# Nanobody designs against a bacterial RimI-like acetylase

The target was a bacterial ribosomal protein S18 acetylase RimI-like enzyme, possibly a single domain of it.

Target sequence: MNIRLEPATESQLKTLMTWLPERRQCLQWGGPQFRYPFTEQTFFEDCRWRELPSHALVNAERELLGFGQYYGRLGRCHLGRLIVSPQHRGAGLGKALVTKLVQQGCSQLDARECSLFVLKDNTPAQKLYKKLGFQEAAYPEPHDWLAGCNYMIAPSENFIA

Starting nanobody (both chains numbered sequentially, without an antibody numbering scheme): QVQLQESGGGLVQPGGSLRLSCAASGRTRGAFVDGWFRQAPGKGREFVASIYWYRGSTDYTDSVKGRFTISRDNAKNTMYLQMNNLKPEDTATYYCARGNVDPRPYFRESYLHWGQGTQVTVSS

Modelled complex:
């Protein structure tokens, strides 16, 4: 059971599209400016997968288990667009995805902290991130799209080896 | 520490072309975005163009679309700005910059390292 992170492929993004069958799920994953319903073209454009480091979590057979992005925000390695395969939920893949993205992203961005947004009512994700050492922090600029979210920060050293 | 050095500026007639270069030296991590900004006398630095290291995606300010092309040569650790069909309003000091990858490459706050600038003057 060798789980690894690799750069996402176009084929994997097409598989990812099937994980977002409803507007609510797409909005929660992609954010308020992500178009729904989407086409292949608008999905790739809105995902920004050619600009932002975009990675697939895969098993030894290269089955897609999860997806996520990292980029710079406020001097931190910010994680976004995190999702686990609906067919593999409950197998600890959320922890694996976040851990591997932070390890690679903090190294690539030379960042000592990582961050993310999480919906206030997403209780499973809130619990996972708190277990990983994320703590709620103030976001310096208010936005309407943040009203339902917590901004959370963790030190990168929580994810070292 | 990354150090950036611009070259290729000069005086050119309207409708002419120039190619700016930005050579980077020093060591960086691999996830960055490069950009060009310009500053006319009495104005702030304005975004011109950017290129992402990750997959080479580019952005341009509207006034240069179709006339300017940003590119890079990874082997030389150098990026370029090809400026065609130059206009008097393109006259400015041009700065190259490098920052960590960021979804908002048109904000100067996304960039950590800056060159010292090269003058471009478009005059008849």
């Amino acid at each position: 059971m060798n789980i690894r992170l690799e750069p996402a492929t176009e084929s994997q993004l097409k598989t990812l599209m099937t994980w977002l069958p409803e507007r609510r799920q797409c909005l929660q994953w992609g954010g308020p400016q992500f178009r729904y319903p989407f086409t292949e073209q608008t999905f790739f454009e809105d995902c920004r997968w050619r600009e932002l480091p975009s990675h697939a979590l895969v098993n030894a057979e290269r089955e897609l288990l999860g997806f996520g992005q990292y980029y710079g925000r406020l001097g931190r390695c910010h994680l976004g667009r995190l999702i686990v395969s609906p067919q593999h939920r409950g197998a600890g893949l959320g922890k694996a995805l976040v851990t591997k993205l932070v390890q690679q992203g903090c190294s690539q961005l030379d960042a000592r902290e990582c961050s993310l947004f999480v919906l206030k009512d997403n209780t499973p994700a809130q619990k996972l991130y708190k277990k990983l050492g994320f703590q709620e922090a103030a976001y310096p600029e208010p936005h309407d799209w943040l009203a339902g979210c917590n901004y959370m920060i963790a030190p990168s050293e929580n994810f070292i080896a | 520490q990354v150090q950036l050095q611009e070259s290729g500026g000069g005086l050119v007639q309207p409708g002419g072309s120039l190619r700016l270069s930005c050579a980077a030296s020093g060591r960086t991590r691999g996830a960055f975005v490069d950009g060009w900004f310009r500053q006319a006398p009495g104005k702030g630095r304005e975004f011109v163009a950017s290129i992402y290291w990750y997959r080479g995606s580019t952005d341009y300010t509207d006034s240069v679309k179709g006339r300017f092309t940003i590119s890079r040569d990874n082997a030389k650790n150098t990026m370029y700005l090809q400026m065609n069909n130059l206009k008097p309003e393109d006259t400015a000091t041009y700065y190259c910059a490098r920052g960590n990858v960021d979804p908002r490459p048109y904000f100067r706050e996304s960039y950590l390292h800056w060159g010292q600038g090269t003058q471009v003057t478009v005059s008849s």

All structures here were computed, and every statement about binding comes from a prediction of the interface rather than a measurement.

## CDR3 beside the target's Leu109

Asn100Glu, in the binder's CDR3, ranked worse than the starting nanobody, which served as the first reference. Asn100 had rested against the target's Leu109 and hydrogen-bonded to its backbone. With glutamate, the complex could not be modelled reliably. A longer, charged side chain that cannot donate a hydrogen bond may suit this spot poorly. Asn100 stayed.

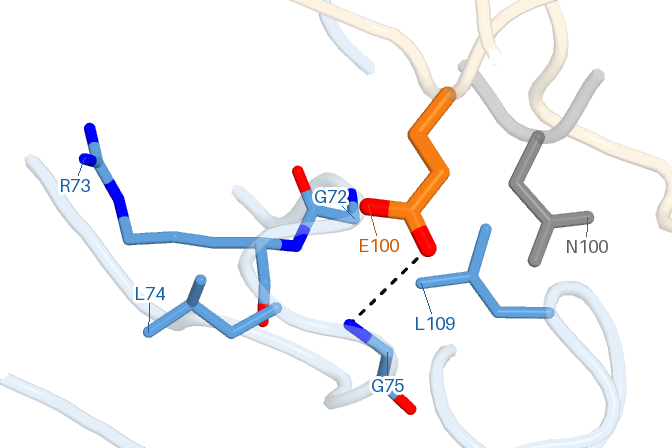
Asn100Glu near the target's Gly72, Arg73 and Leu109, with the old side chain in gray, the new one in orange and target residues in blue. Here and below, any dashes link polar atoms that lie close in one sampled model; the text goes by what most predictions agree on, which may be fewer bonds.

## CDR2 along the target's Arg48 to His55

Ser57Leu was predicted to weaken binding. The binder's serine had packed against the target's Arg50 and Glu51 and formed a hydrogen bond with Glu51. The leucine design had no dependable placement, so its contacts were unknown, but a bulky hydrocarbon was plausibly a poor neighbor for these charged residues. The reference was unchanged.

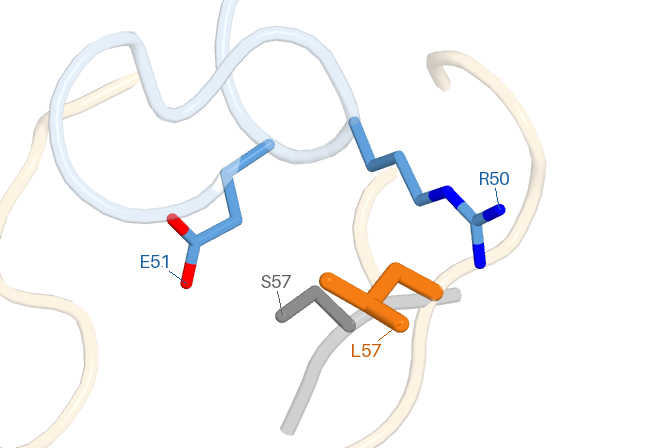
Ser57Leu beside the target's Arg50 and Glu51.

Tyr54Trp was expected to enhance affinity greatly. The binder's tyrosine had lain on the target's Leu52 and Pro53, hydrogen-bonding to the backbone of Ser54. Tryptophan covered the whole target stretch from Arg50 to His55, reached Pro7, and hydrogen-bonded to the backbone of Trp49 and Leu52. In CDR1, the binder's Ala31 also gained a backbone-to-backbone hydrogen bond with the target's Gln108. The broader indole ring probably filled the site more completely while still offering a polar group to the main chain. This design became the reference.

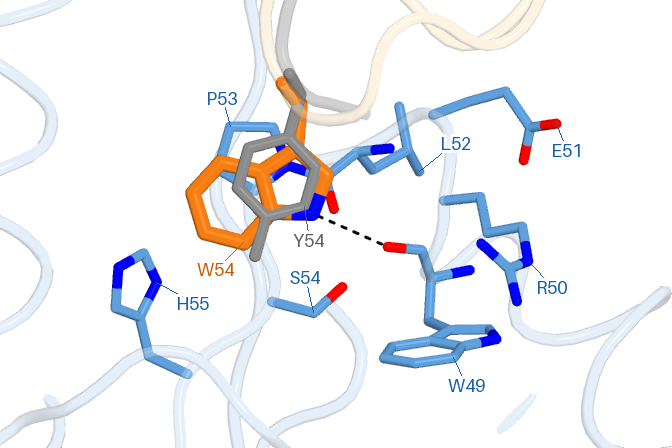
Tyr54Trp with the target segment from Trp49 to His55.

Next door, Arg55Gly ranked far worse. The binder's arginine had stretched along the target's Trp49 and Arg50 and hydrogen-bonded to the backbone of Ala8. Glycine has no side chain to do either job, and it also makes a loop more flexible. Either effect could explain why the predicted binding mode became uncertain. Arg55 was retained.

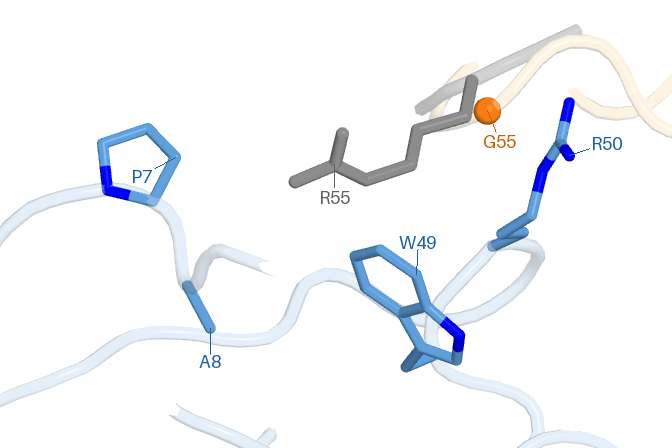
Arg55Gly near the target's Pro7, Ala8, Trp49 and Arg50.

A large predicted weakening of binding followed Tyr52His, which was set aside. The binder's Tyr52 had packed on the target's Glu51 and hydrogen-bonded to Arg48. Histidine kept only the Glu51 contact, and the backbone bond between the binder's Ala31 and the target's Gln108 disappeared. The missing bond to Arg48 was one possible cause, and the smaller, more polar ring was another.

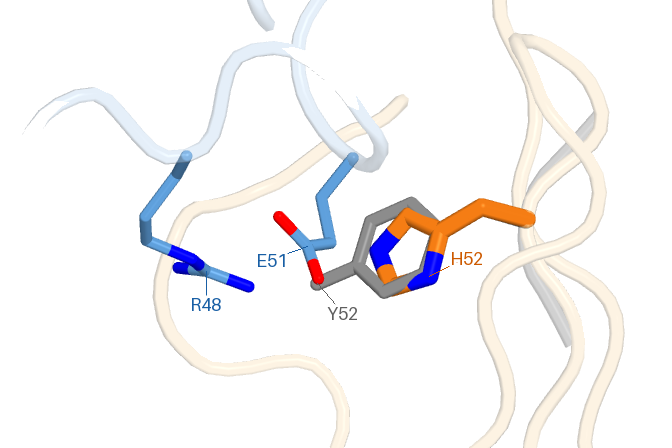
Tyr52His beside the target's Arg48 and Glu51.

At the same position, Tyr52Arg was expected to reduce affinity. Arginine still lay against the target's Glu51 and added a hydrogen bond to its backbone, but it brought a positive charge close to the target's Arg48. The binder's Ser57 also lost its packing on Arg50 and its bond to Glu51. Repulsion and the disturbed neighbor may have outweighed the new bond, and the reference stood.

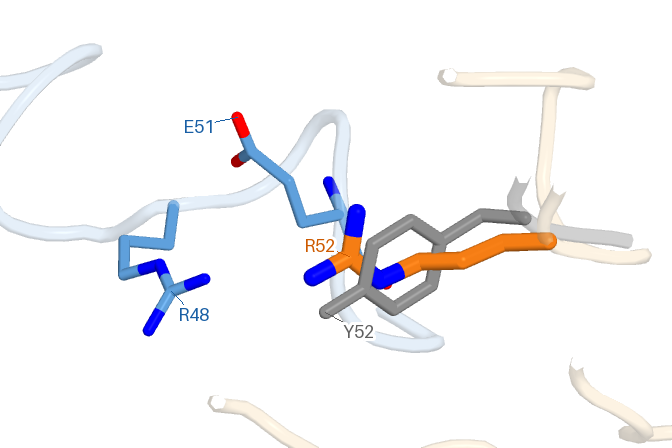
Tyr52Arg with the target's Arg48 and Glu51.

Tyr52Phe ranked better and became the reference. Removing the hydroxyl ended the hydrogen bond to the target's Arg48, while the ring still packed on Glu51. That bond was therefore dispensable, and its loss alone was unlikely to explain the histidine result. No new contact accounted for the gain, but the series suggested a preference for a nonpolar six-membered ring, which is cheaper to take out of water than a polar group.

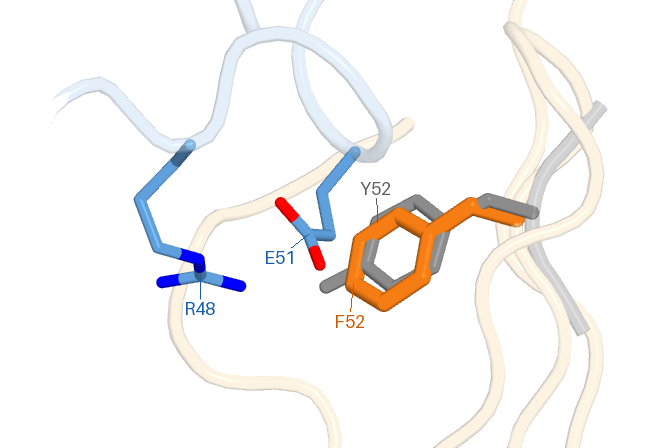
Tyr52Phe next to the target's Arg48 and Glu51.

## CDR3 at the target's Tyr71

Asp102Leu was predicted to weaken binding sharply. The binder's aspartate had only grazed the target's Leu52 and Gly72. Leucine packed on Tyr71, but the nanobody shifted on the target: its Ala31 lost both packing and backbone bonding with Gln108, and its Ser57 came away from Arg50. The local hydrophobic contact apparently did not make up for the rearrangement, and the design was dropped.

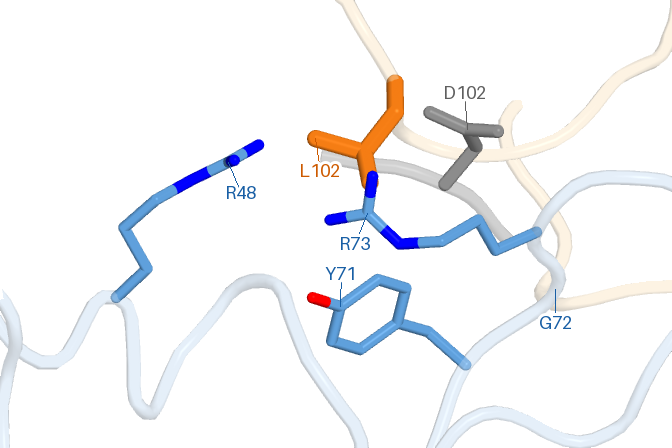
Asp102Leu among the target's Arg48, Tyr71, Gly72 and Arg73.

Asp102Leu/Pro103Tyr, built on the same reference, was expected to enhance affinity. The binder's Leu102 again packed on the target's Tyr71, and its backbone now made a hydrogen bond to Arg48, as Pro103's had before. Tyr103 merely brushed Arg48, giving up the proline's packing on Leu52 and Tyr71. The same Ala31 and Ser57 contacts were lost as with leucine alone, but this time the binder's Arg29 and Gly30 formed backbone bonds with the target's Gln108, and Ala31 settled against Leu109.

Since leucine alone had ranked far worse, the substitution at 103 made the difference in that setting. Tyrosine contributed little contact, so removing the rigid proline may have let the loop accommodate leucine. Pro103Tyr was not tested alone. Both substitutions were carried forward.

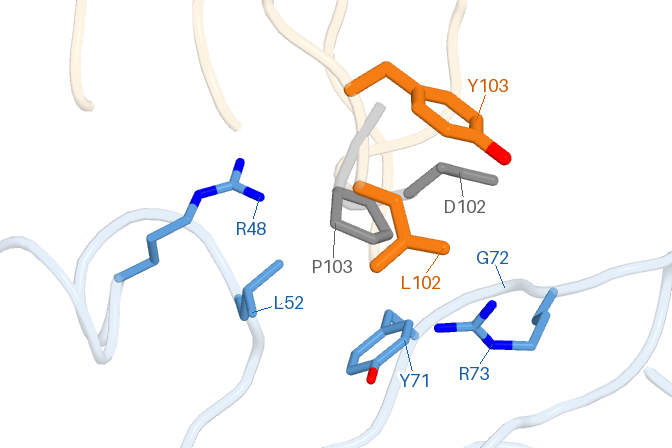
Asp102Leu/Pro103Tyr with the target's Arg48, Leu52, Tyr71, Gly72 and Arg73.

## CDR2 around the target's Arg50 and Glu51

Against the new reference, Phe52His ranked far worse and was not kept. Both rings packed on the target's Glu51, and the binder's Ser57 even regained its hydrogen bond to that residue. However, the binder's Gly30 lost its backbone-to-backbone bond with the target's Gln108, and Val101 left Tyr71. Histidine had now fared poorly in two backgrounds, each time with losses in other loops, hinting that the ring at 52 helped seat the whole nanobody.

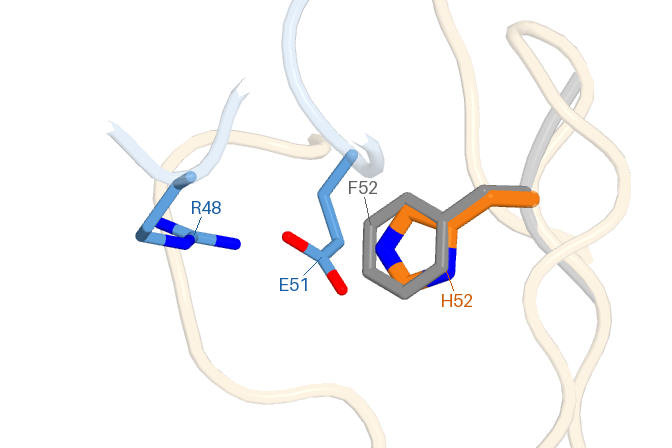
Phe52His near the target's Arg48 and Glu51.

Ser57Ala left predicted affinity essentially unchanged. In this reference, the binder's serine made only a glancing contact with the target's Arg50, and alanine sat just as lightly by Arg50 and Glu51. With no hydrogen bond left to lose, one small side chain seemed as suitable as the other. Serine remained.

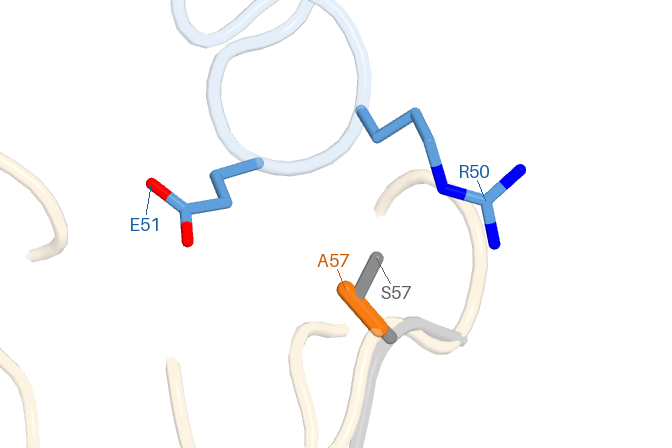
Ser57Ala alongside the target's Arg50 and Glu51.

Trp54Lys was expected to reduce affinity severely. The substitution removed the binder's broad contact with the target's Pro7 and Arg50 through His55, along with the hydrogen bonds to the Trp49 and Leu52 backbone. No trustworthy arrangement emerged for the lysine design. A narrow, flexible, charged chain presumably could not stand in for a flat aromatic surface, so tryptophan was kept.

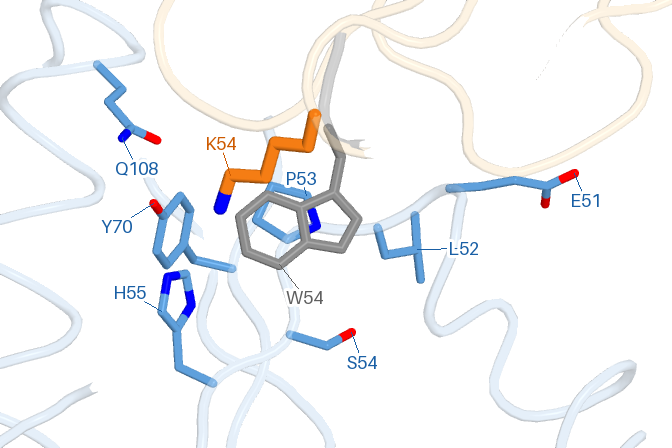
Trp54Lys, laid onto the earlier design's pose, with the target's Glu51 to His55, Tyr70 and Gln108.

Phe52Arg/Ser57Gln also ranked far worse, leaving the reference in place. The binder's Phe52 had packed on the target's Glu51, and Ser57 had lain at the edge of Arg50. Where the new side chains would sit was unresolved. Arginine at 52 and a larger residue at 57 had each been unfavorable earlier, but their shares in this result could not be separated.

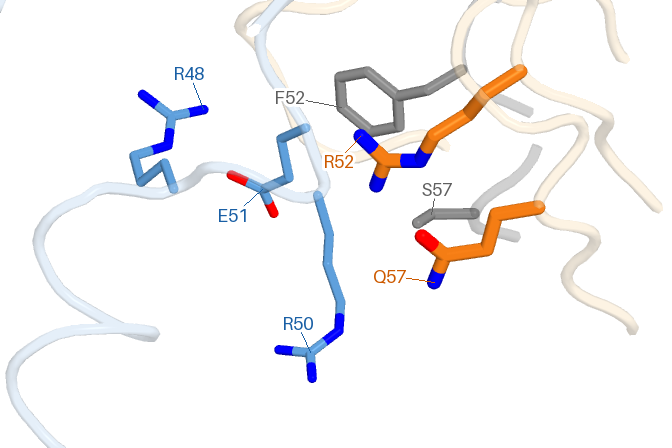
Phe52Arg/Ser57Gln with the target's Arg48, Arg50 and Glu51.

## CDR1 and CDR3 around the target's Tyr70 and Tyr71

Ala31Val was predicted to strengthen binding. The binder's alanine had packed on the target's Pro53, Tyr70 and Leu109; valine kept those contacts and added Tyr71. Its extra methyl groups probably filled this hydrophobic patch more snugly. Nearby, the binder's Arg27 gained a hydrogen bond to the backbone of the target's Asp110, Arg29 one to the backbone of Ser107, and Gly30 another to Gln108. Backbone-to-backbone bonding between Arg29 and Gln108 was lost, as was a bond from the binder's Asn100 to the target's Gly72. This design became the reference.

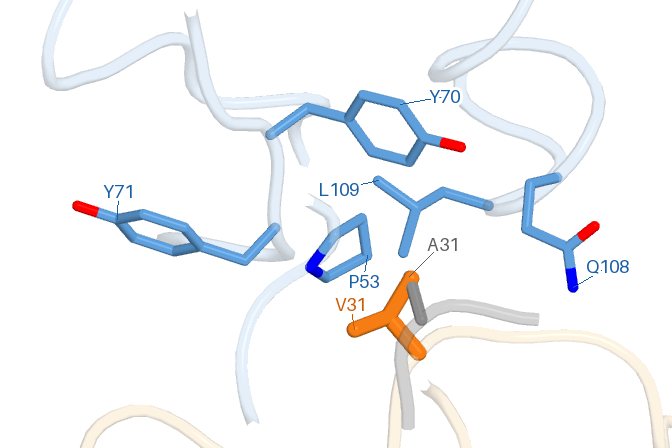
Ala31Val among the target's Pro53, Tyr70, Tyr71, Gln108 and Leu109.

Leu102Gly ranked worse. In the reference, the binder's leucine packed against the target's Tyr71 and Arg73, whereas glycine came only loosely near Arg48 and Tyr71. This suggested that, with Tyr103 beside it, leucine supplied useful packing, although glycine's flexibility could also have played a part. Leucine was retained.

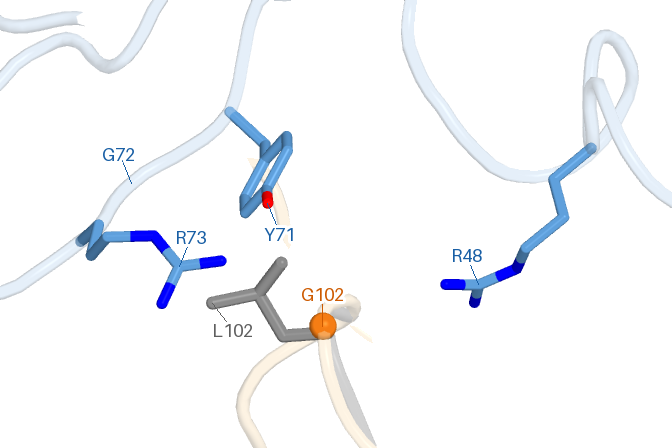
Leu102Gly near the target's Arg48, Tyr71, Gly72 and Arg73.

## The resulting interface

The best design overall was Ala31Val/Tyr52Phe/Tyr54Trp/Asp102Leu/Pro103Tyr. It ranked far better than the starting nanobody, and its interface was predicted with confidence.

Final sequence: QVQLQESGGGLVQPGGSLRLSCAASGRTRGVFVDGWFRQAPGKGREFVASIFWWRGSTDYTDSVKGRFTISRDNAKNTMYLQMNNLKPEDTATYYCARGNVLYRPYFRESYLHWGQGTQVTVSS

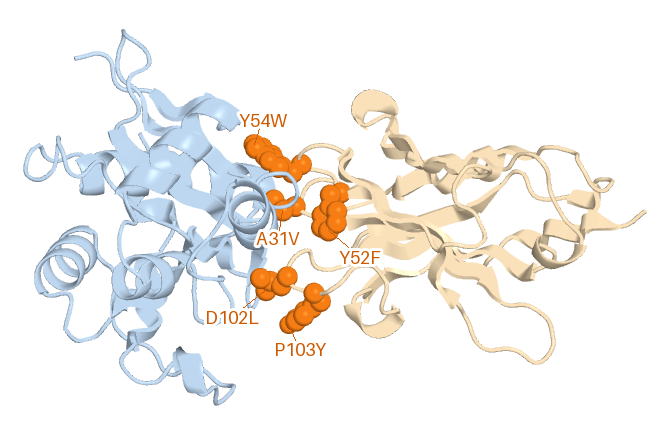
The whole final complex, with the target in pale blue, the binder in pale orange and the side chains that differ from the start as orange spheres.

## What the predictions favored

CDR2 carried much of the modelled interface. The predictions favored tryptophan at binder position 54, spread over the target's Pro7 and Arg50 to His55. They also favored arginine at 55, lying along the target's Trp49 and reaching the Ala8 backbone despite the like charge of nearby Arg50. Position 52 did best with a nonpolar aromatic ring against the target's Glu51, and serine or alanine sufficed at 57.

In CDR1, the preference at 31 was for a compact, branched hydrophobic side chain against the target's Pro53, Tyr70, Tyr71 and Leu109. The binder's Arg27, Arg29 and Gly30 supplied hydrogen bonds to the target's Ser107, Gln108 and Asp110, with a salt bridge between Arg27 and Asp110, though none of them was varied. In CDR3, Val101 lay on the target's Leu52, and leucine at 102 was favored against Tyr71 and Arg73 when tyrosine replaced Pro103.

The predictions argued against histidine or arginine at binder position 52, lysine at 54, leucine at 57, glutamate at 100, glycine at 55 or 102, and leucine at 102 while Pro103 remained.